Binding a helical surface of an HPt domain with a minibinder

A phenylalanine offers its aromatic ring from one helix of the target, an HPt domain-containing protein from Leptolyngbyaceae. The starting design, a 91-residue minibinder, lays three strands across this helical surface. Every structure and outcome described here comes from computation, and none from measurement.

Target sequence: MLKSHVPTSSDFDWRQLNQLAGEDPDFATELLTIFLADADASLSRIEDAIAAQNSQSIADIAHSLRGASANVGAKALAAVACQLEQAASQDRLSGALKLLQQLHLHCQNVHRQLKLRLSNRL

Starting binder sequence: SRVARVRRDFEYRGFEVVIAIRISADGKVTVLLSAIHDDGDSIPASKLNSPFDEDVLVDPDDEDAVEAYVDRVVEHAKEVVDEYLAEKAAQ

This is the structural model for those sequences.
Amino acid sequence: MLKSHVPTSSDFDWRQLNQLAGEDPDFATELLTIFLADADASLSRIEDAIAAQNSQSIADIAHSLRGASANVGAKALAAVACQLEQAASQDRLSGALKLLQQLHLHCQNVHRQLKLRLSNRL
Amino acid sequence: SRVARVRRDFEYRGFEVVIAIRISADGKVTVLLSAIHDDGDSIPASKLNSPFDEDVLVDPDDEDAVEAYVDRVVEHAKEVVDEYLAEKAAQ
């Protein structure tokens, strides 16, 4: 069942990010910053590809976003990216804008978590 | 034992390339790359990051070894940008 989901901190696996960063909190923040810049660009490209009804581009971008999200621990982003990738691979785009909205919500949550980390680095 | 952290930011053929490298005290390397064009286009992370095998060990206290590894990562990033642009021009 696809309910409107409000992102929470449980949607992000902080242990996975910290492990990737070698338990180095400054490097974990750096990785998250780099991930978010790429994710924001990917969401813009997905929006353009949906408007163009380019299923192959949607699937390719969503596939990359899924892998990058999983790598840094952004589990909710990865799950929605997986749904979009599968729908686009089957040339079924009727729900793509709703999935893009969900990607934006989860991405906003990760941005919020980064801001909290930066404000606590004193 | 030391940890080495290296970041490089540079422009290459319209892409802003960011490289983040961490070399742990035992020599294990973590690499993350991004390449985002001024127009918002980006190279998929899977193309940028997939060839960096974690089996390579680099002594973080050996400045020449660290610099040589960083140079290899920079060269790789430029090669991926070149390949990406060549693929787009053929479409």

The ring belongs to target Phe27. Leu20, Leu31 and Ile34 extend its nonpolar patch, acidic Asp24 and Glu30 border it, and Arg45 and Ser64 lie farther along the site. Each design edits the current lead, initially the starting binder.

The first design is p.Arg7Asp + p.Arg22Asp + p.Pro44Phe. Binder Arg7, on the first strand, forms a salt bridge with target Glu30. Arg22, on the second, pairs with target Asp24 and rests against Gly22 and Phe27, while the binder's loop residue Pro44 grazes target Ser64. In this binder, the edits sharply reduce predicted binding, and no reliable pose emerges. Two attractions probably become repulsions, though the three edits cannot be separated.

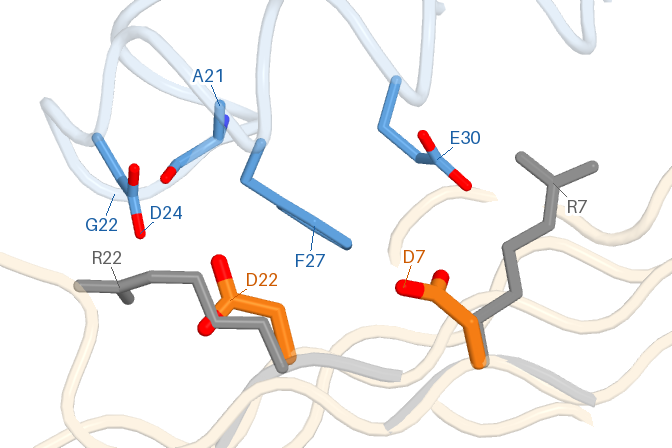
Binder edits p.Arg22Asp and p.Arg7Asp, overlaid on the earlier pose near target Asp24, Phe27 and Glu30, with old side chains gray, new ones orange and target residues blue. Each close-up shows one of several predicted models, with close polar atoms joined by dashes; only those that persist from model to model count as bonds in the text.

The edit p.Arg7Leu changes only the arginine that lies along target Glu30 and pairs with it. The binder bearing it is predicted to fall far short of the current lead, and its placement is uncertain. Leucine keeps a hydrocarbon surface but has no charge, suggesting that packing cannot replace the salt bridge.

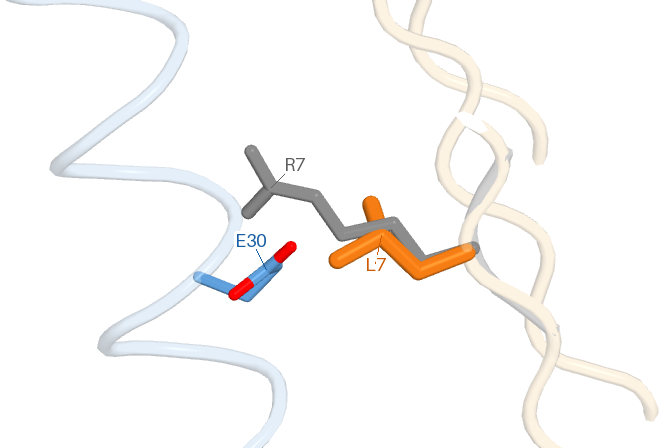
Binder p.Arg7Leu, overlaid on the earlier pose beside target Glu30.

On the third strand, p.Ile36Val shortens a side chain that meets target Ala37 and Ala41. Predicted binding after the edit is reduced, with no dependable pose. Alanines project very little, so isoleucine's extra carbon may be needed to reach them.

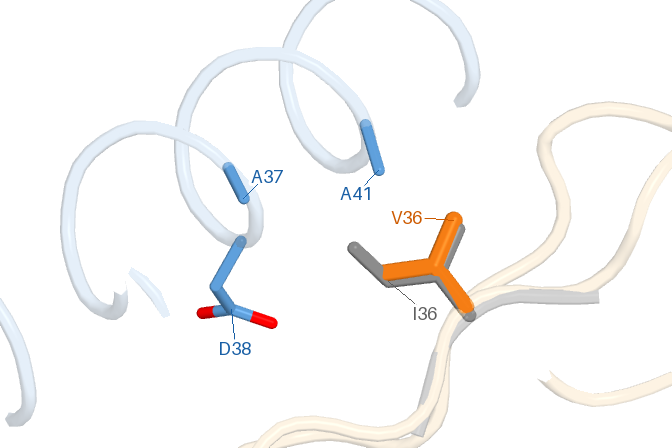
Binder p.Ile36Val near target Ala37, Asp38 and Ala41.

The combination p.Arg22Glu + p.Pro44Ala + p.Ser46Ala replaces the partner of target Asp24 and two residues that brush target Ser64, one in a loop and one in the first helix. With these edits, the binder is expected to bind much less tightly, and it finds no clear position. A glutamate facing an aspartate is the likeliest cause, although the alanines may contribute.

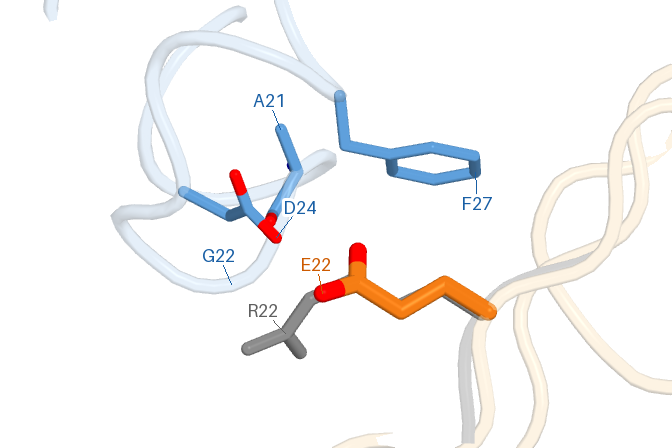
Binder p.Arg22Glu, overlaid on the earlier pose near target Gly22, Asp24 and Phe27.

In p.Ile21Leu + p.Arg22Thr + p.Leu32Arg, the edited residues are Ile21, which skims target Phe27, its salt-bridging neighbour Arg22, and third-strand Leu32, which sits against target Leu31 and Ile34. In silico, the set should lower affinity greatly, and the pose is unresolved. Losing an ion pair and pushing a charge into a nonpolar patch could each be costly.

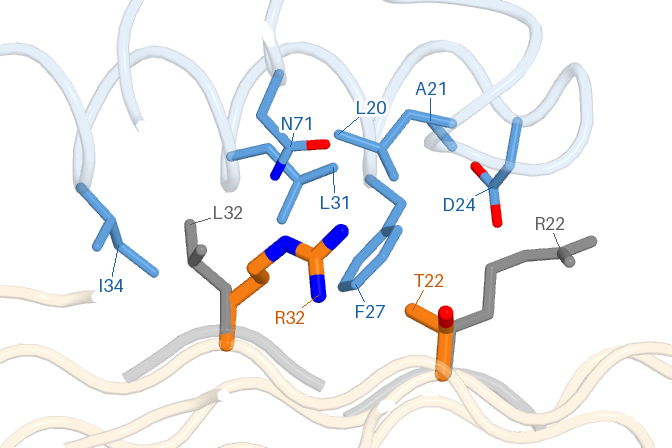
Binder p.Arg22Thr and p.Leu32Arg, overlaid on the earlier pose near target Asp24, Phe27, Leu31 and Ile34.

The design p.Arg5Ala + p.Arg22Gln + p.Ser34Thr alters both arginines that pair with target Asp24, including Arg5 on the first strand, and a third-strand serine at the fringe of target Ile34. In this binder, the edits reduce predicted binding and leave the docking uncertain. Glutamine can donate hydrogen bonds but is neutral, so the aspartate presumably loses both countercharges. The threonine's share is unknown.

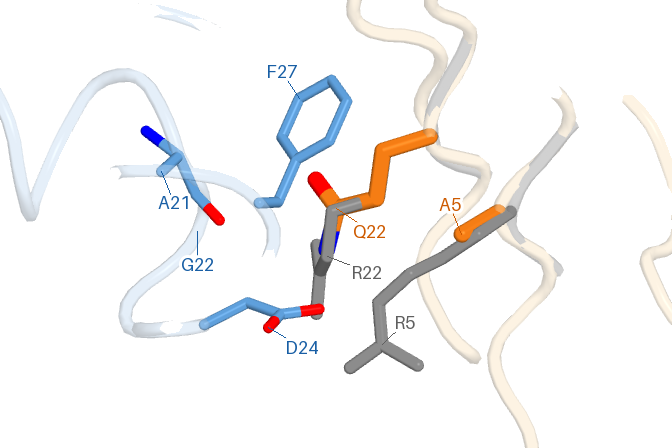
Binder p.Arg22Gln and p.Arg5Ala, overlaid on the earlier pose near target Gly22, Asp24 and Phe27.

With p.Arg7Glu, the residue paired with target Glu30 reverses its charge. The binder bearing this edit underperforms the current lead by a wide predicted margin and has no trustworthy pose. Repulsion between carboxylates is plausible, but the leucine result suggests that losing the arginine is damaging enough.

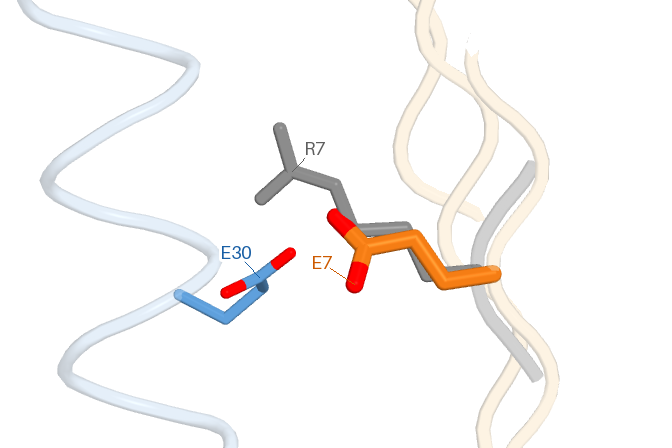
Binder p.Arg7Glu, overlaid on the earlier pose beside target Glu30.

The edit p.Val31Lys changes a third-strand residue with no persistent target contact. Predicted binding after the edit is greatly improved, and this design becomes the current lead. The lysine makes no lasting contact either, so the interface does not explain the gain. Since strand side chains alternate and both neighbours face the target, it probably points away and may act through the binder's fold or overall charge.

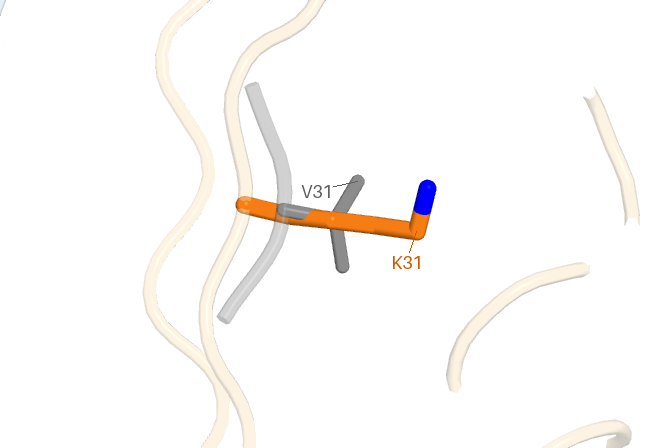
Binder p.Val31Lys, with no target residue close enough to draw.

In a binder loop, p.Asp41Lys replaces the salt-bridge partner of target Arg45. With this edit, the binder is expected to bind less tightly. The lysine makes only glancing contact with the arginine, as might be expected of like charges. Added positive charge is therefore not helpful everywhere.

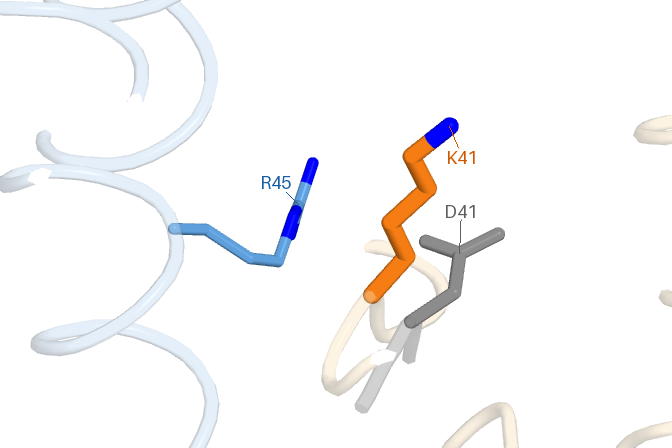
Binder p.Asp41Lys beside target Arg45.

The set p.Glu16Lys + p.Thr30Val + p.Ser34Ala changes a second-strand residue clear of the target, a third-strand threonine lying against target Leu20 and Phe27, and the serine near target Ile34. In silico, it should lower affinity substantially. Val30 and Ala34 keep their predecessors' contacts and Lys16 gains none, leaving the drop unexplained. The two lost hydroxyls may matter, but neither is tested alone.

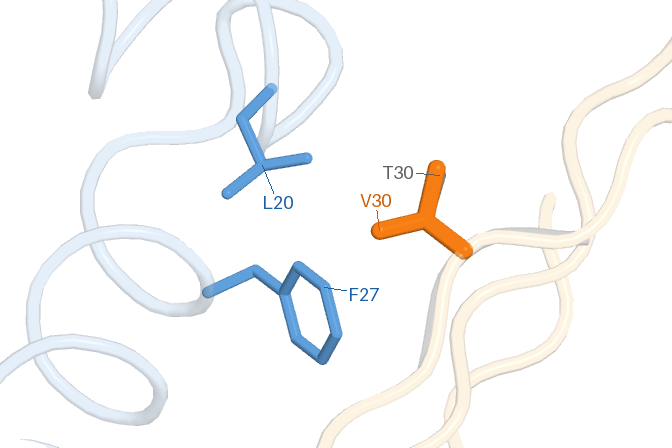
Binder p.Thr30Val beside target Leu20 and Phe27.

Next comes p.Ser46Asn, at a helix position that, in the current lead, makes a backbone hydrogen bond to target Ser64. In this binder, the edit boosts predicted binding and is carried forward. Asparagine retains the bond and also nestles against the serine, so its slightly larger polar side chain seems to fill available space.

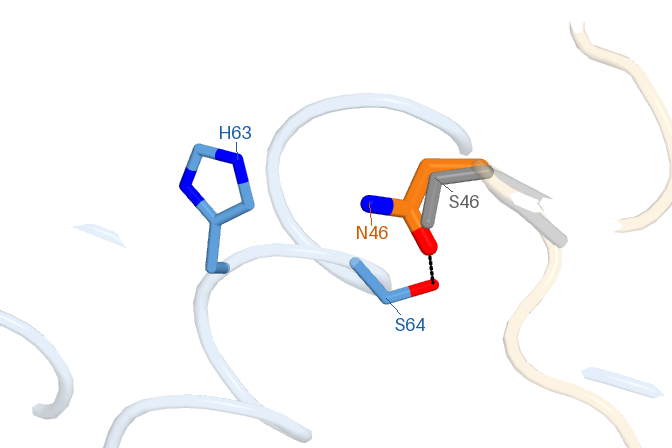
Binder p.Ser46Asn near target His63 and Ser64.

The edit p.Arg7Tyr puts an aromatic ring in place of the arginine bridging to target Glu30. The binder bearing it is predicted to perform far below the current lead, without a settled pose. Bulk and a hydroxyl appear to be no substitute for positive charge, which every replacement tried here lacks.

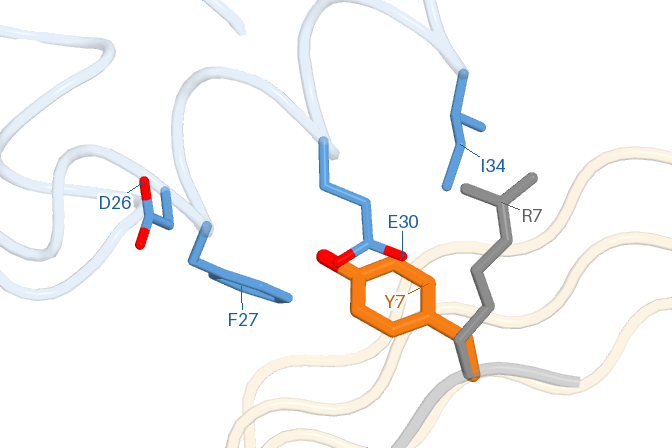
Binder p.Arg7Tyr, overlaid on the earlier pose near target Phe27, Glu30 and Ile34.

With p.Leu32Met, a flexible nonpolar chain replaces the leucine against target Leu31 and Ile34. Predicted binding after the edit is essentially unchanged, and the current lead stays. Methionine keeps both contacts and reaches target Phe35 as well. Its greater flexibility may offset the added packing.

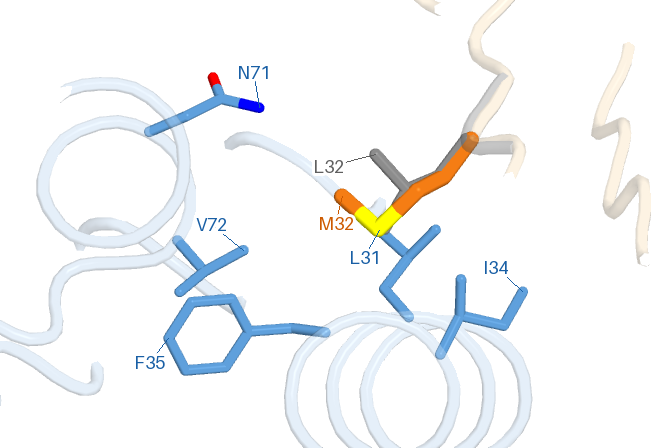
Binder p.Leu32Met near target Leu31, Ile34 and Phe35.

The edit p.Asn46Gln adds one methylene to the residue that packs against and hydrogen-bonds to target Ser64. With it, the binder is expected to bind less tightly. Glutamine loses those contacts and bonds to target His63 instead. The longer chain apparently overshoots the better partner.

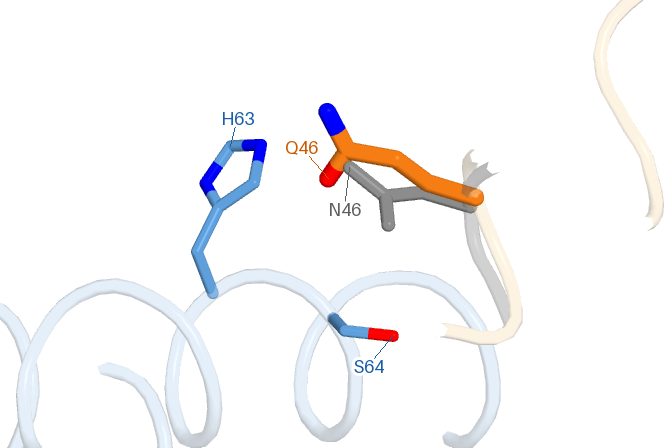
Binder p.Asn46Gln near target His63 and Ser64.

The edit p.Ser34Ile enlarges the third-strand residue that only lightly meets target Ile34. In silico, it should lower affinity severely, and no credible pose remains. A branched side chain may crowd the target helix. Because the earlier design containing alanine here also fared poorly, the serine hydroxyl could matter too.

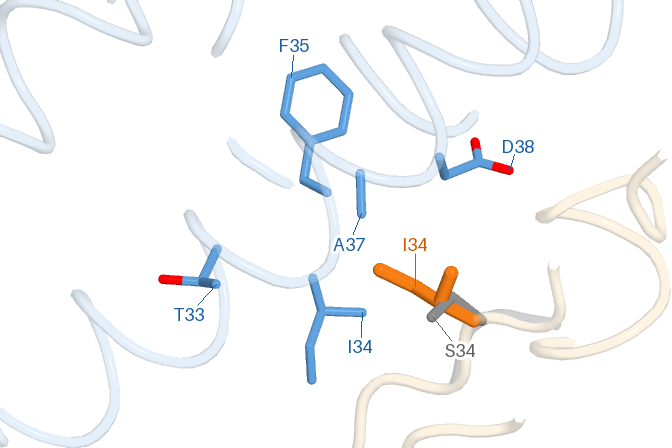
Binder p.Ser34Ile, overlaid on the earlier pose near target Ile34, Ala37 and Asp38.

On the second strand, p.Val18Ile lengthens another side chain resting on target Ile34. In this binder, the edit reduces predicted binding. The same contact persists, so the cause is unclear, though there may be little room for an extra carbon.

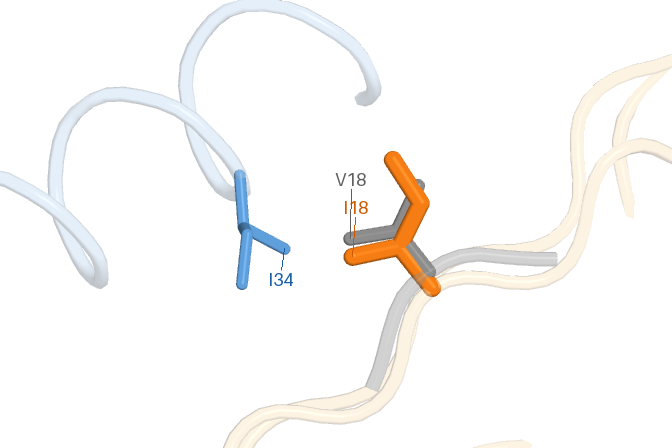
Binder p.Val18Ile beside target Ile34.

The design p.Val18Ser + p.Val29Pro + p.Leu32Met changes that same valine, a third-strand valine without regular target contact, and the leucine on target Leu31 and Ile34. The binder bearing these edits is predicted to perform like the current lead and is not adopted. Ser18 still meets target Ile34, and binder Arg7 now does too. Met32 adds target Phe35 and Val72, while Pro29 stays out of contact. The extra packing may compensate for the smaller residue at position 18.

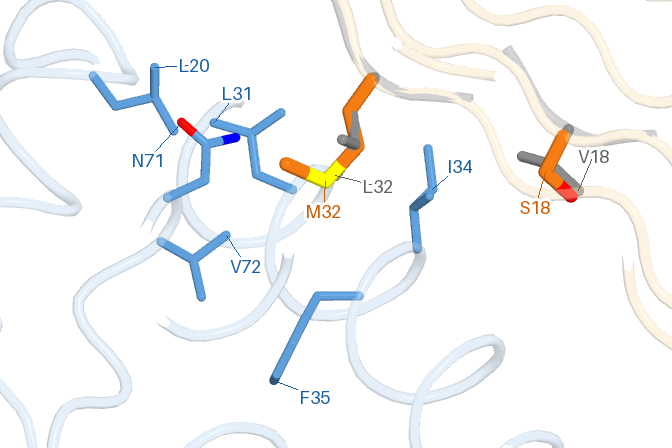
Binder p.Leu32Met and p.Val18Ser near target Leu31, Ile34, Phe35 and Val72.

The combination p.Asp38Pro + p.Ala45Ser + p.Asp55Gly replaces two loop aspartates that lack stable target contacts and a first-helix alanine with a backbone hydrogen bond to target Ser64. Predicted binding after these edits is improved, and all three are kept. Binder Ser45 preserves the bond, and neither loop residue gains a partner. The contacts thus offer no explanation. Altered loop shape or reduced negative charge could help, but no single edit can be credited.

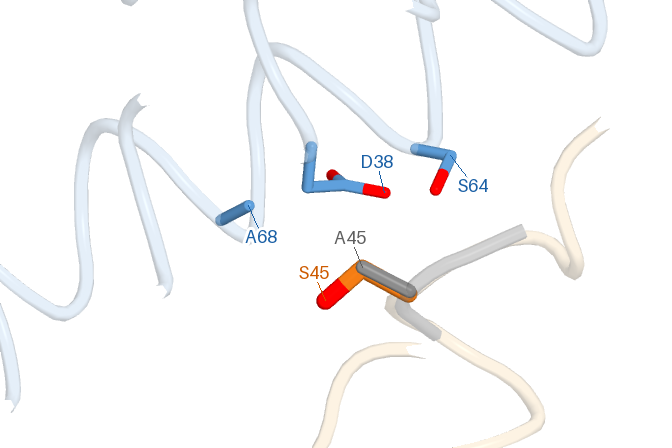
Binder p.Ala45Ser near target Asp38, Ser64 and Ala68.

This design is the best overall. It carries p.Val31Lys + p.Asp38Pro + p.Ala45Ser + p.Ser46Asn + p.Asp55Gly, has a confidently modelled interface, and is predicted to bind far better than the starting binder.

Final binder sequence: SRVARVRRDFEYRGFEVVIAIRISADGKVTKLLSAIHPDGDSIPSNKLNSPFDEGVLVDPDDEDAVEAYVDRVVEHAKEVVDEYLAEKAAQ

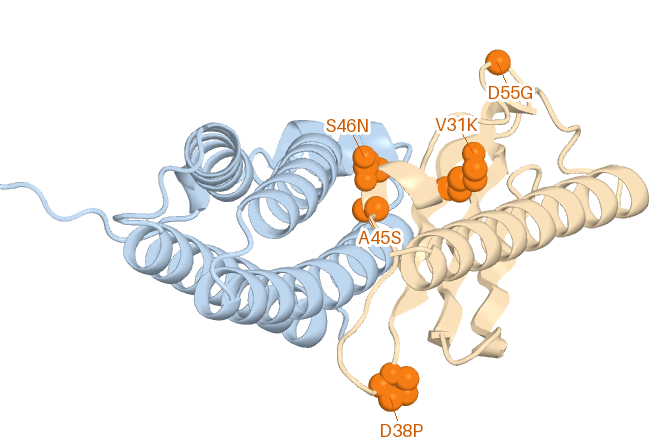
The final complex, with the target pale blue, the binder pale orange and side chains that differ from the start as orange spheres.

The predictions favor a closely fitted nonpolar centre with matched charges around it. Binder Arg7 should face target Glu30, and binder Asp41 should face target Arg45, beside the hydrogen bonds from binder Ser42. Binder Arg5 and Arg22 appear to suit target Asp24, although they are only edited in combinations. In the centre, binder Ala20 and Thr30 cover target Phe27, with the threonine also bonding to the backbone of target Leu20. Binder position 32 takes leucine or methionine against target Leu31, Ile34 and Phe35, and position 36 prefers isoleucine to valine near target Ala37.

At target Ser64, the models favor binder Asn46, alongside a backbone hydrogen bond from position 45. Away from the contacts, they strongly prefer lysine to valine at binder position 31. They disfavor removing or reversing the paired charges, enlarging binder Val18 or Ser34 beside target Ile34, and lengthening binder Asn46.